The target was 6-phosphogluconolactonase from Alphaproteobacteria, an enzyme of the pentose phosphate pathway. Its sequence was: MRCSPPTVTLGTAKRKKFKMNNIRVIKKDSRDALLTTLLADIMAGLSNAVATRDQASMLLSGGTSPGALYQMMAQQEFDWDKVWFGLSDERWVAPDHADSNEKLVHDTLLRQKAAAAHFIGLKSLEEDIVKGADLSNHALEDLPSPYDITLLGMGLDGHTASLFPDSPDTPAALAADALSLCHPIRRGAGETPRISMTRNALLNSGEIKLLIYGDEKWAVFEQARQQISNHQPVSHILNQTQTPVTLYWAP

The site spanned helices, loops and a little strand, mixing hydrophobic patches with acidic side chains. The binder was a nanobody (VHH) that began as: QWQLVESGGGLVQAGGSLRLSCTASGFAVSPYAMGWYRQTAGNEREWVAFIEIRGKTIYADSVKGRFTISRDNAKNTVYLQMNSLKPEDTAVYYCATFSGPGGTWRTYEDYWGQGTPVTVSS

In silico complex, binder last:
Amino acid sequence: MRCSPPTVTLGTAKRKKFKMNNIRVIKKDSRDALLTTLLADIMAGLSNAVATRDQASMLLSGGTSPGALYQMMAQQEFDWDKVWFGLSDERWVAPDHADSNEKLVHDTLLRQKAAAAHFIGLKSLEEDIVKGADLSNHALEDLPSPYDITLLGMGLDGHTASLFPDSPDTPAALAADALSLCHPIRRGAGETPRISMTRNALLNSGEIKLLIYGDEKWAVFEQARQQISNHQPVSHILNQTQTPVTLYWAP
Amino acid sequence: QWQLVESGGGLVQAGGSLRLSCTASGFAVSPYAMGWYRQTAGNEREWVAFIEIRGKTIYADSVKGRFTISRDNAKNTVYLQMNSLKPEDTAVYYCATFSGPGGTWRTYEDYWGQGTPVTVSS
């Protein structure tokens, strides 16, 4: 019969967390050095997946931070036709819109040597996001899972993917009993709707790589890793033991 | 350059059947999930049937049990078998990939075929 051990306090030592956080932290002095290290770690992870399972899968993040990484990946020699890419989140906009993450991926990653890779996006051609998300959930069934690598960013508000704290849809996407792979994330007036992979889908990964820059985001990360809170959705990724998380940080 | 061409539409009486075809040129359909959409005048296109890369099929509630999507990758073609047709099925029918073909950037209009009109009379 198994019993959980009690939490142990270590006397008068400086403040220590009573939970084990297994977050590996990689800091570099420059963003270029950080991306070189991240690229090497991604390619090693994809290589291991291909060697063991004859295929690999990876969820990609949008935004300005990963574009340079994607360009570097596109230049790598690799068995790219064995690699399946998906997205952690998407803007509900036409695929040729400047804000489309699918457009970013095609413009930067699915070029050159990496052009042979498979891609499953999150934006269906359905204009209504609720109907469209149902279709996106079905399309994602073809993306090999568990995902070998999931790449995430983080905002100053503690969001990750498109799990924004100010959206009324986010609690459902964070729920431990959520069954969907992706969920609409509608924000306030004037904001483009988003679709995001759910917490459960993101944690269905071999590993999560979190890429952030600067002291302000470092402070948000340090606060968010201390406890789970819906006010900082990334805390659900940082305060769990299912999936290894590596933080990649530079100033 | 690649395109999708829909065919098989026409006039049919209520209760009748039609089989629509969507043939791709310039790219292979096999790597992509495919869908059928329909559009009536003055309305947005609506999804009616979807087939995943590995062959699972999904249908809108309004057509479940009456429509069947299938694919023949050797012919580079996707089909929509439409049975027990109703006047409310009258629309222009389009096929499309779920997401754009890998490695090729396209405009939104490039995602759609030409469409094939279907009219169901009472």
């Amino acid at each position: 019969m198994r019993c959980s051990p009690p939490t142990v306090t270590l006397g008068t030592a400086k403040r220590k967390k009573f939970k084990m956080n297994n977050i590996r932290v990689i800091k570099k002095d420059s963003r270029d050095a950080l991306l070189t290290t991240l690229l090497a770690d991604i390619m090693a992870g994809l290589s291991n997946a291909v060697a063991t399972r004859d295929q690999a899968s990876m969820l990609l993040s949008g935004g300005t931070s990963p574009g340079a990484l994607y360009q570097m990946m596109a230049q790598q020699e690799f068995d790219w036709d064995k690699v399946w890419f998906g997205l952690s989140d998407e803007r509900w906009v036409a695929p040729d819109h400047a804000d489309s993450n699918e457009k970013l991926v095609h413009d930067t990653l699915l070029r050159q040597k990496a052009a042979a890779a498979h891609f499953i996006g999150l934006k269906s051609l359905e204009e209504d996001i609720v109907k469209g998300a149902d279709l996106s959930n079905h399309a994602l069934e073809d993306l090999p899972s568990p995902y070998d690598i999931t790449l995430l960013g983080m905002g100053l508000d503690g969001h990750t993917a498109s799990l924004f704290p100010d959206s009324p849809d986010t609690p459902a996407a964070l729920a431990a009993d959520a069954l969907s792979l992706c969920h609409p994330i509608r924000r306030g007036a004037g904001e483009t709707p988003r679709i995001s992979m759910t917490r459960n889908a993101l944690l269905n990964s071999g590993e999560i790589k979190l890429l952030i820059y600067g002291d302000e985001k470092w402070a948000v990360f340090e606060q968010a890793r201390q406890q789970i809170s819906n006010h900082q959705p990334v805390s659900h990724i940082l305060n769990q033991t299912q999936t290894p998380v590596t933080l990649y940080w530079a100033p | 350059q690649w395109q999708l061409v829909e065919s098989g539409g026409g006039l049919v009486q209520a209760g009748g059947s039609l089989r629509l075809s969507c043939t791709a040129s310039g790219f292979a359909v096999s790597p992509y999930a495919m869908g059928w959409y329909r559009q009536t005048a003055g309305n947005e296109r609506e999804w009616v049937a979807f087939i995943e890369i590995r062959g699972k099929t999904i249908y809108a509630d309004s057509v479940k049990g009456r429509f069947t999507i299938s694919r023949d990758n050797a012919k580079n073609t996707v089909y929509l078998q439409m049975n027990s047709l109703k006047p409310e099925d009258t629309a222009v029918y389009y096929c499309a990939t779920f997401s754009g073909p890998g490695g090729t950037w396209r405009t939104y209009e490039d995602y759609w075929g030409q469409g094939t009109p279907v009219t169901v009379s009472s």

All structures and binding effects here were computed rather than measured, and may be mistaken. Numbering runs sequentially along each chain, without an antibody scheme. Every mutation was in the binder, and each mutant was built on and compared with the baseline, the best design so far.

The first mutant combined R54->L in CDR2 with R106->N in CDR3. R54 had held target D142 through a salt bridge, hydrogen bonds and packing, while R106 grazed target D96. The pair was predicted to impair binding greatly. L54 kept only a backbone hydrogen bond, and N106 remained peripheral. Losing a polar side chain beside the aspartate was a plausible cause, though neither mutation was tested alone.

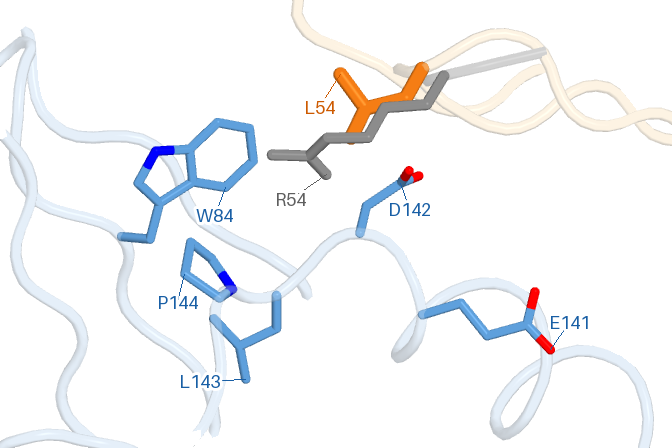
R54->L near target D142, with the old side chain gray, the new one orange and target residues blue. Throughout, dashed lines are the polar contacts of just the one model drawn; the text counts only contacts that most of the models share.

Next came F98->L and W105->R, both in CDR3. F98 had rested against target S124, L135, S136 and A139, and W105 against target K103. The result was a large predicted loss. L98 reached only target L125, R105 found no stable partner, and binder G100 lost its hydrogen bond to target E102. Removing two rings together, or bringing a positive charge near the lysine, may have unsettled the loop.

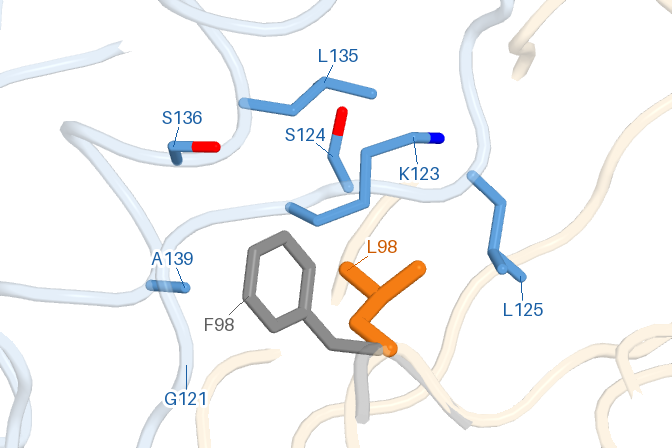
F98->L among target S124, L125, L135, S136 and A139.

F98->W was then paired with E52->L in CDR2, where the glutamate had touched target H138 and E141 and lain close to D142. This mutant came out ahead in the prediction and became the baseline. W98 kept the phenylalanine's contacts, added target G121 and K123, and hydrogen-bonded to the G121 backbone. L52 leaned on target D142. Both the indole's extra reach and the removal of an acid from an acidic neighbourhood could have helped.

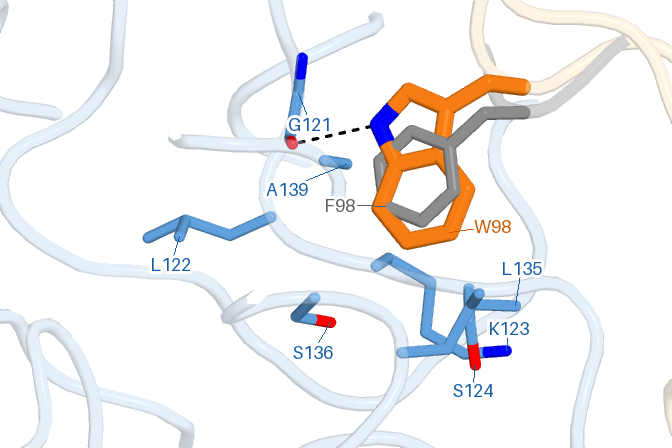
F98->W among target G121, K123, S124, L135 and A139.

L52->N replaced that leucine beside target D142, while T97->N changed a CDR3 residue that only brushed target L125. Together they were predicted to impair binding. N52 touched target H138 and D142, and N97 had no lasting contact. One possible cost was partly burying a polar amide without giving it a hydrogen bond.

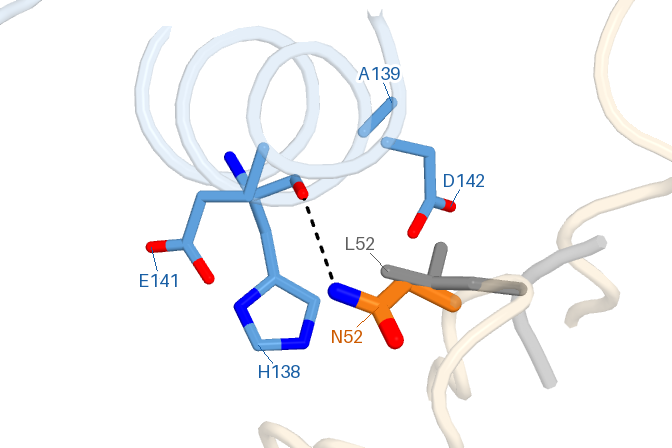
L52->N beside target H138 and D142.

Another mutant carried L52->D and I58->T in CDR2, altering the contact with target D142 and an isoleucine lying against target L135 and H138. It came out far behind in the prediction. The binder could not be placed reliably, so no new contacts could be read. Repulsion between the new aspartate and target E141 and D142 was a reasonable suspicion.

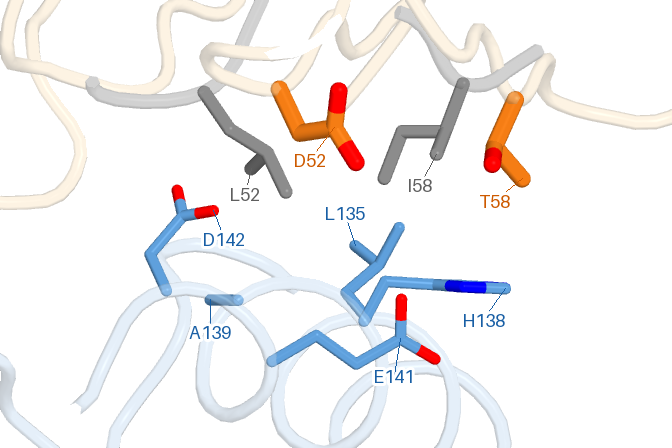
L52->D and I58->T with target L135, H138, E141 and D142.

I53->P in CDR2 was tried with G103->A in CDR3. I53 had nestled against target W84, I120 and D142, its backbone hydrogen-bonding to D142, while G103 skimmed target H106, D107 and L110. A large predicted loss followed. P53 retained only target W84, and A103 had no consistent partner. Proline lacks a backbone NH to donate, which probably explained the missing bond, although the alanine may also have contributed to the loss.

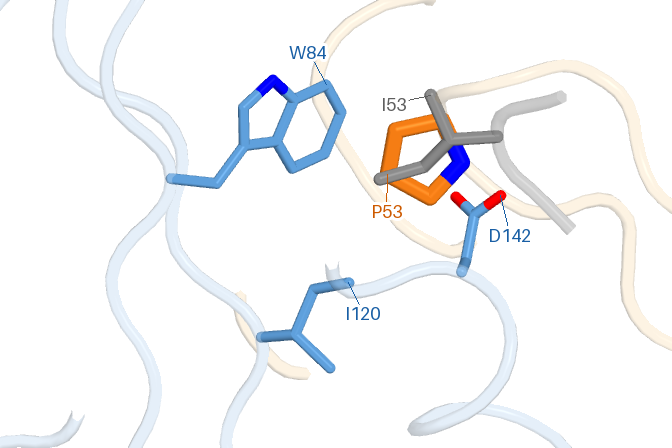
I53->P beside target W84, I120 and D142.

The single mutation P31->R changed a CDR1 proline that had made no steady contact. It was predicted to improve binding and was carried forward. R31 formed a salt bridge with target D81 and a hydrogen bond to the backbone of target A116. The long, positive side chain apparently reached partners that proline could not.

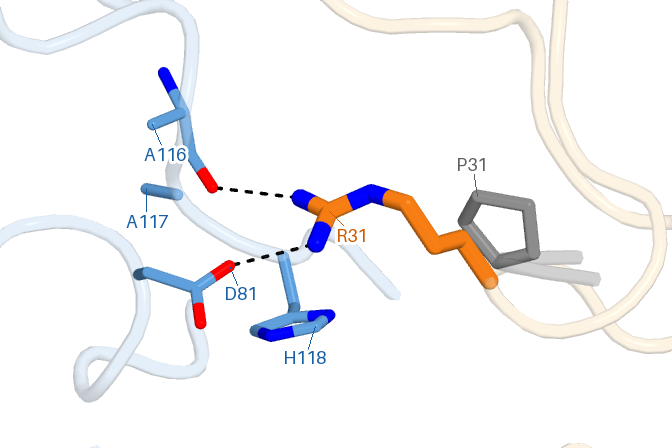
P31->R near target D81 and A116.

I58->T was then tested alone, replacing the isoleucine against target L135 and H138. Predicted binding was essentially unchanged, and the baseline stayed. T58 kept the histidine contact but lost the leucine, which thus seemed dispensable here. This pointed to L52->D as the likelier cause of the earlier paired loss.

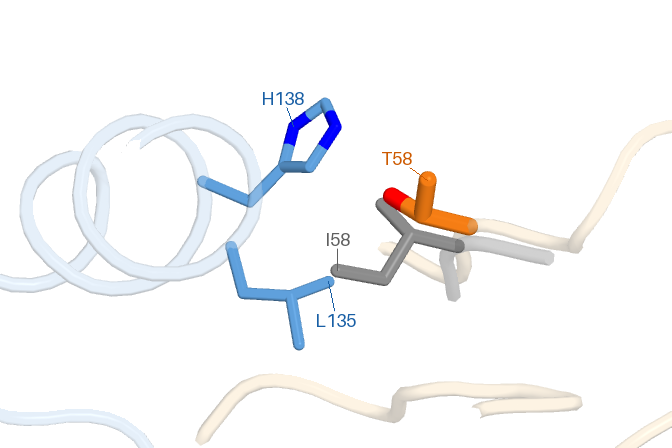
I58->T beside target L135 and H138.

The same isoleucine was changed by I58->L, alongside W98->P. W98 had bonded to the target G121 backbone and spanned the surface from there to target A139. The mutant came out behind in the prediction. L58 held only target H138, and P98 merely grazed target K123, S124 and L125. Since position 58 had tolerated threonine, the poorly engaged proline was the stronger suspect.

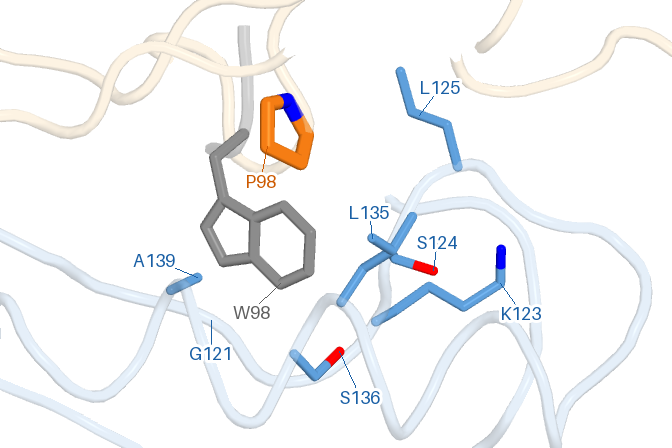
W98->P among target G121, K123, S124, L125 and L135.

R54->S and W98->L replaced an arginine touching target W84 and D142 and that same broadly engaged tryptophan. The prediction was about level, and neither mutation was kept. S54 hydrogen-bonded to target D142 through both backbone and side chain, while L98 touched target L135. A polar partner for the aspartate may therefore have sufficed at position 54. The contacts did not explain why giving up so much tryptophan packing cost so little.

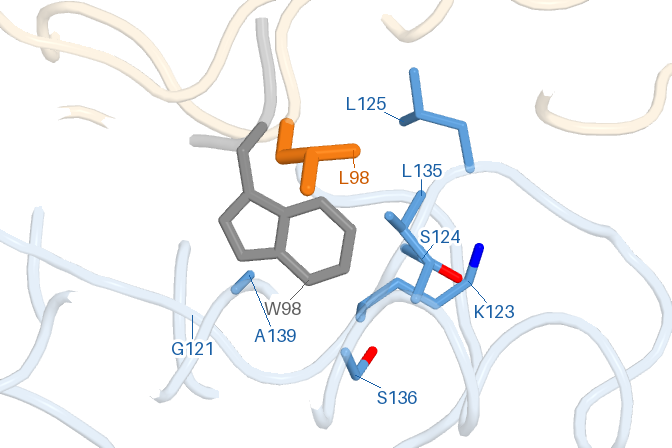
W98->L among target G121, S124, L135 and A139.

L52->K and W98->I changed the leucine on target D142 and the tryptophan between target G121 and L135. This combination gave a predicted loss. K52 gained a salt bridge to target E141 and a hydrogen bond to the target H138 backbone, but I98 scarcely reached the target. Like proline, and unlike leucine in the preceding mutant, isoleucine missed target L135, which may have outweighed the lysine's new bonds.

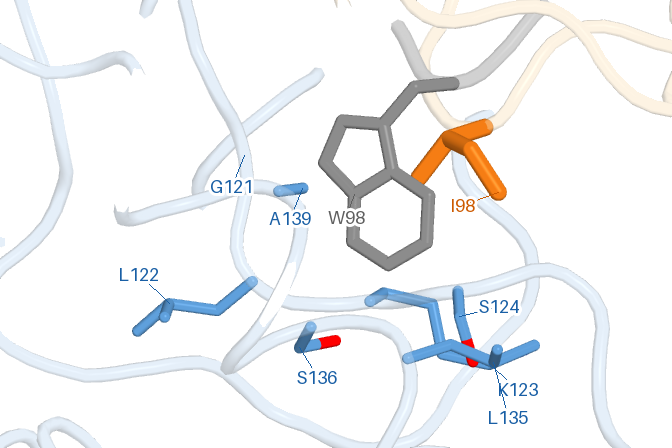
W98->I among target G121, K123, S124 and L135.

Y108->F removed the hydroxyl from a CDR3 tyrosine that lay against target A94, P95 and L125 and bonded through its backbone to target D96. Predicted binding held steady, so the baseline kept tyrosine. F108 preserved all these contacts, suggesting that the ring and backbone did the work.

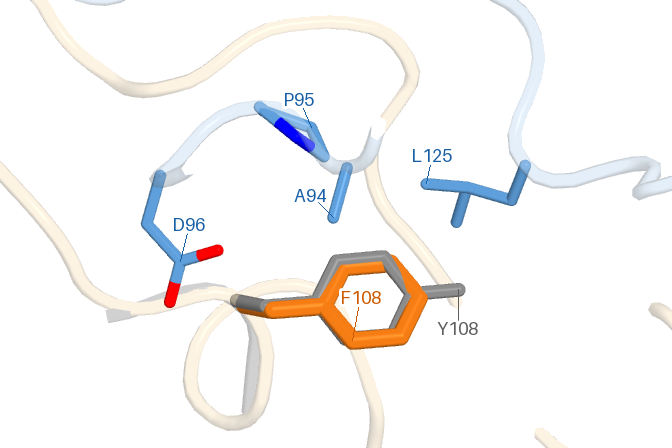
Y108->F against target A94, P95, D96 and L125.

Also in CDR3, S99->R was combined with T107->Y. S99 had touched target F119 and hydrogen-bonded to the target G121 backbone, while T107 brushed target D96. The mutations were predicted to impair binding severely. Y107 stayed marginal, whereas R99 bonded to the target K123 backbone and formed a salt bridge with target E102. However, binder G100 and Y111 both lost their hydrogen bonds to that glutamate, so the arginine may have displaced a better arrangement.

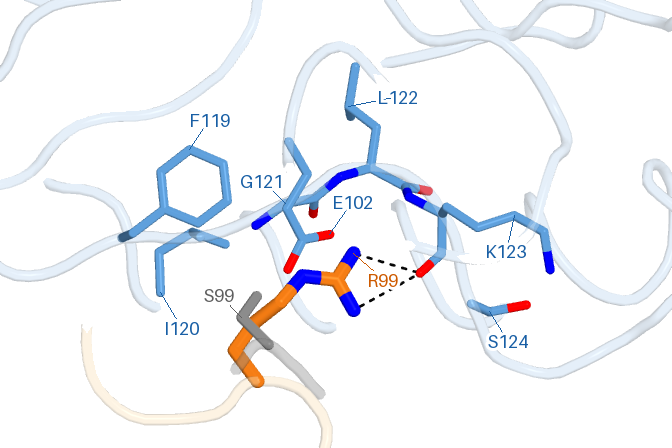
S99->R near target E102, F119, G121 and K123.

L52->F and W105->S replaced the leucine on target D142 and a tryptophan then resting against target P95, K103 and H106. The pair brought a predicted gain and entered the baseline. F52 lay against target H138 and A139, binder K56 gained a hydrogen bond to that histidine, and S105 had no regular contact. The phenyl ring probably suited this helix face, although its effect could not be separated from the serine's.

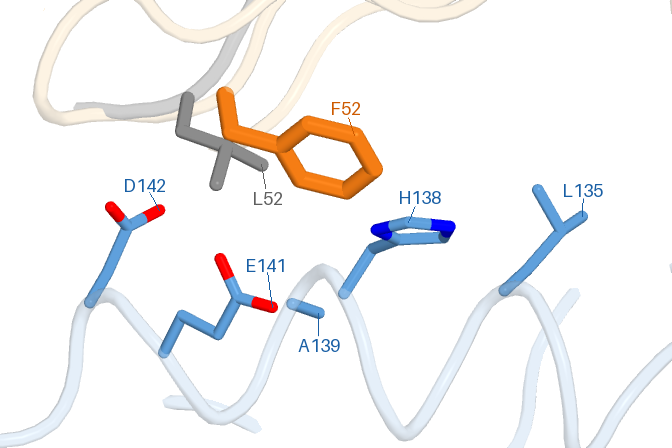
L52->F beside target H138, A139 and D142.

F52->H exchanged that ring on target H138 and A139, while Y108->R replaced the tyrosine contacting target A94, D96 and L125. In the prediction, this mutant fell far behind. H52 bonded to the target H138 backbone and touched target E141 and D142, but left A139. R108 traded the tyrosine's contacts for a salt bridge with target E127. The new polar bonds seemingly failed to repay the lost packing.

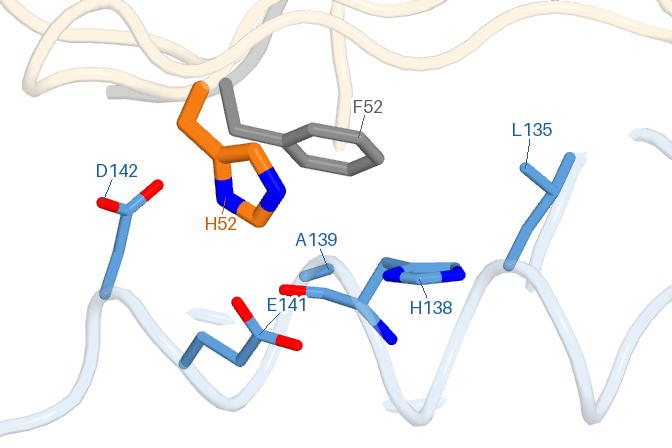
F52->H beside target H138, A139, E141 and D142.

The best design overall carried P31->R, E52->F, F98->W and W105->S, and came out far ahead of the start in the prediction, with a confidently modelled interface. Its sequence was: QWQLVESGGGLVQAGGSLRLSCTASGFAVSRYAMGWYRQTAGNEREWVAFIFIRGKTIYADSVKGRFTISRDNAKNTVYLQMNSLKPEDTAVYYCATWSGPGGTSRTYEDYWGQGTPVTVSS

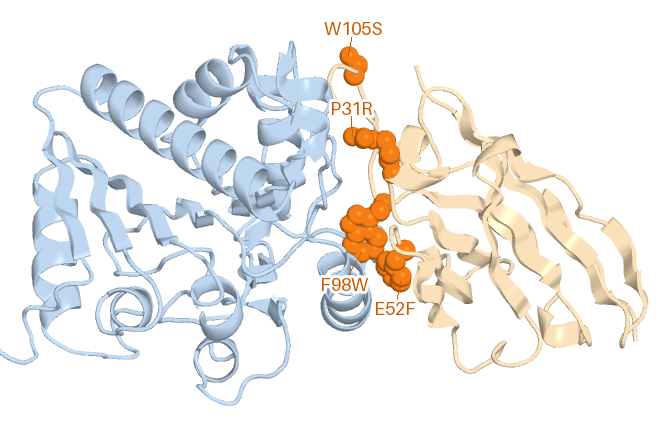
The final complex, with the target pale blue, the binder pale orange and side chains that differ from the start as orange spheres.

Against this target, the predictions favored arginine at binder position 31, reaching target D81, the only gain traced to a single mutation. In CDR2 they favored a hydrophobic residue at 52, with phenylalanine against target H138 and A139 in the best design, then isoleucine at 53 with its backbone bonded to target D142, and a hydrogen-bonding side chain at 54. In CDR3 they favored tryptophan at 98 between target G121 and L135, although leucine was tolerated in one pairing, along with a small polar residue at 99 and an aromatic ring at 108. Position 58 accepted threonine, and 105 did not need a ring.

Judging from paired mutations, the predictions argued against acidic or other polar residues at 52, proline at 53, leucine at 54, proline or isoleucine at 98, and arginine at 99, 105 or 108. A new salt bridge accompanied a predicted gain when it came from an idle position, but not when established packing or hydrogen bonds were lost alongside it.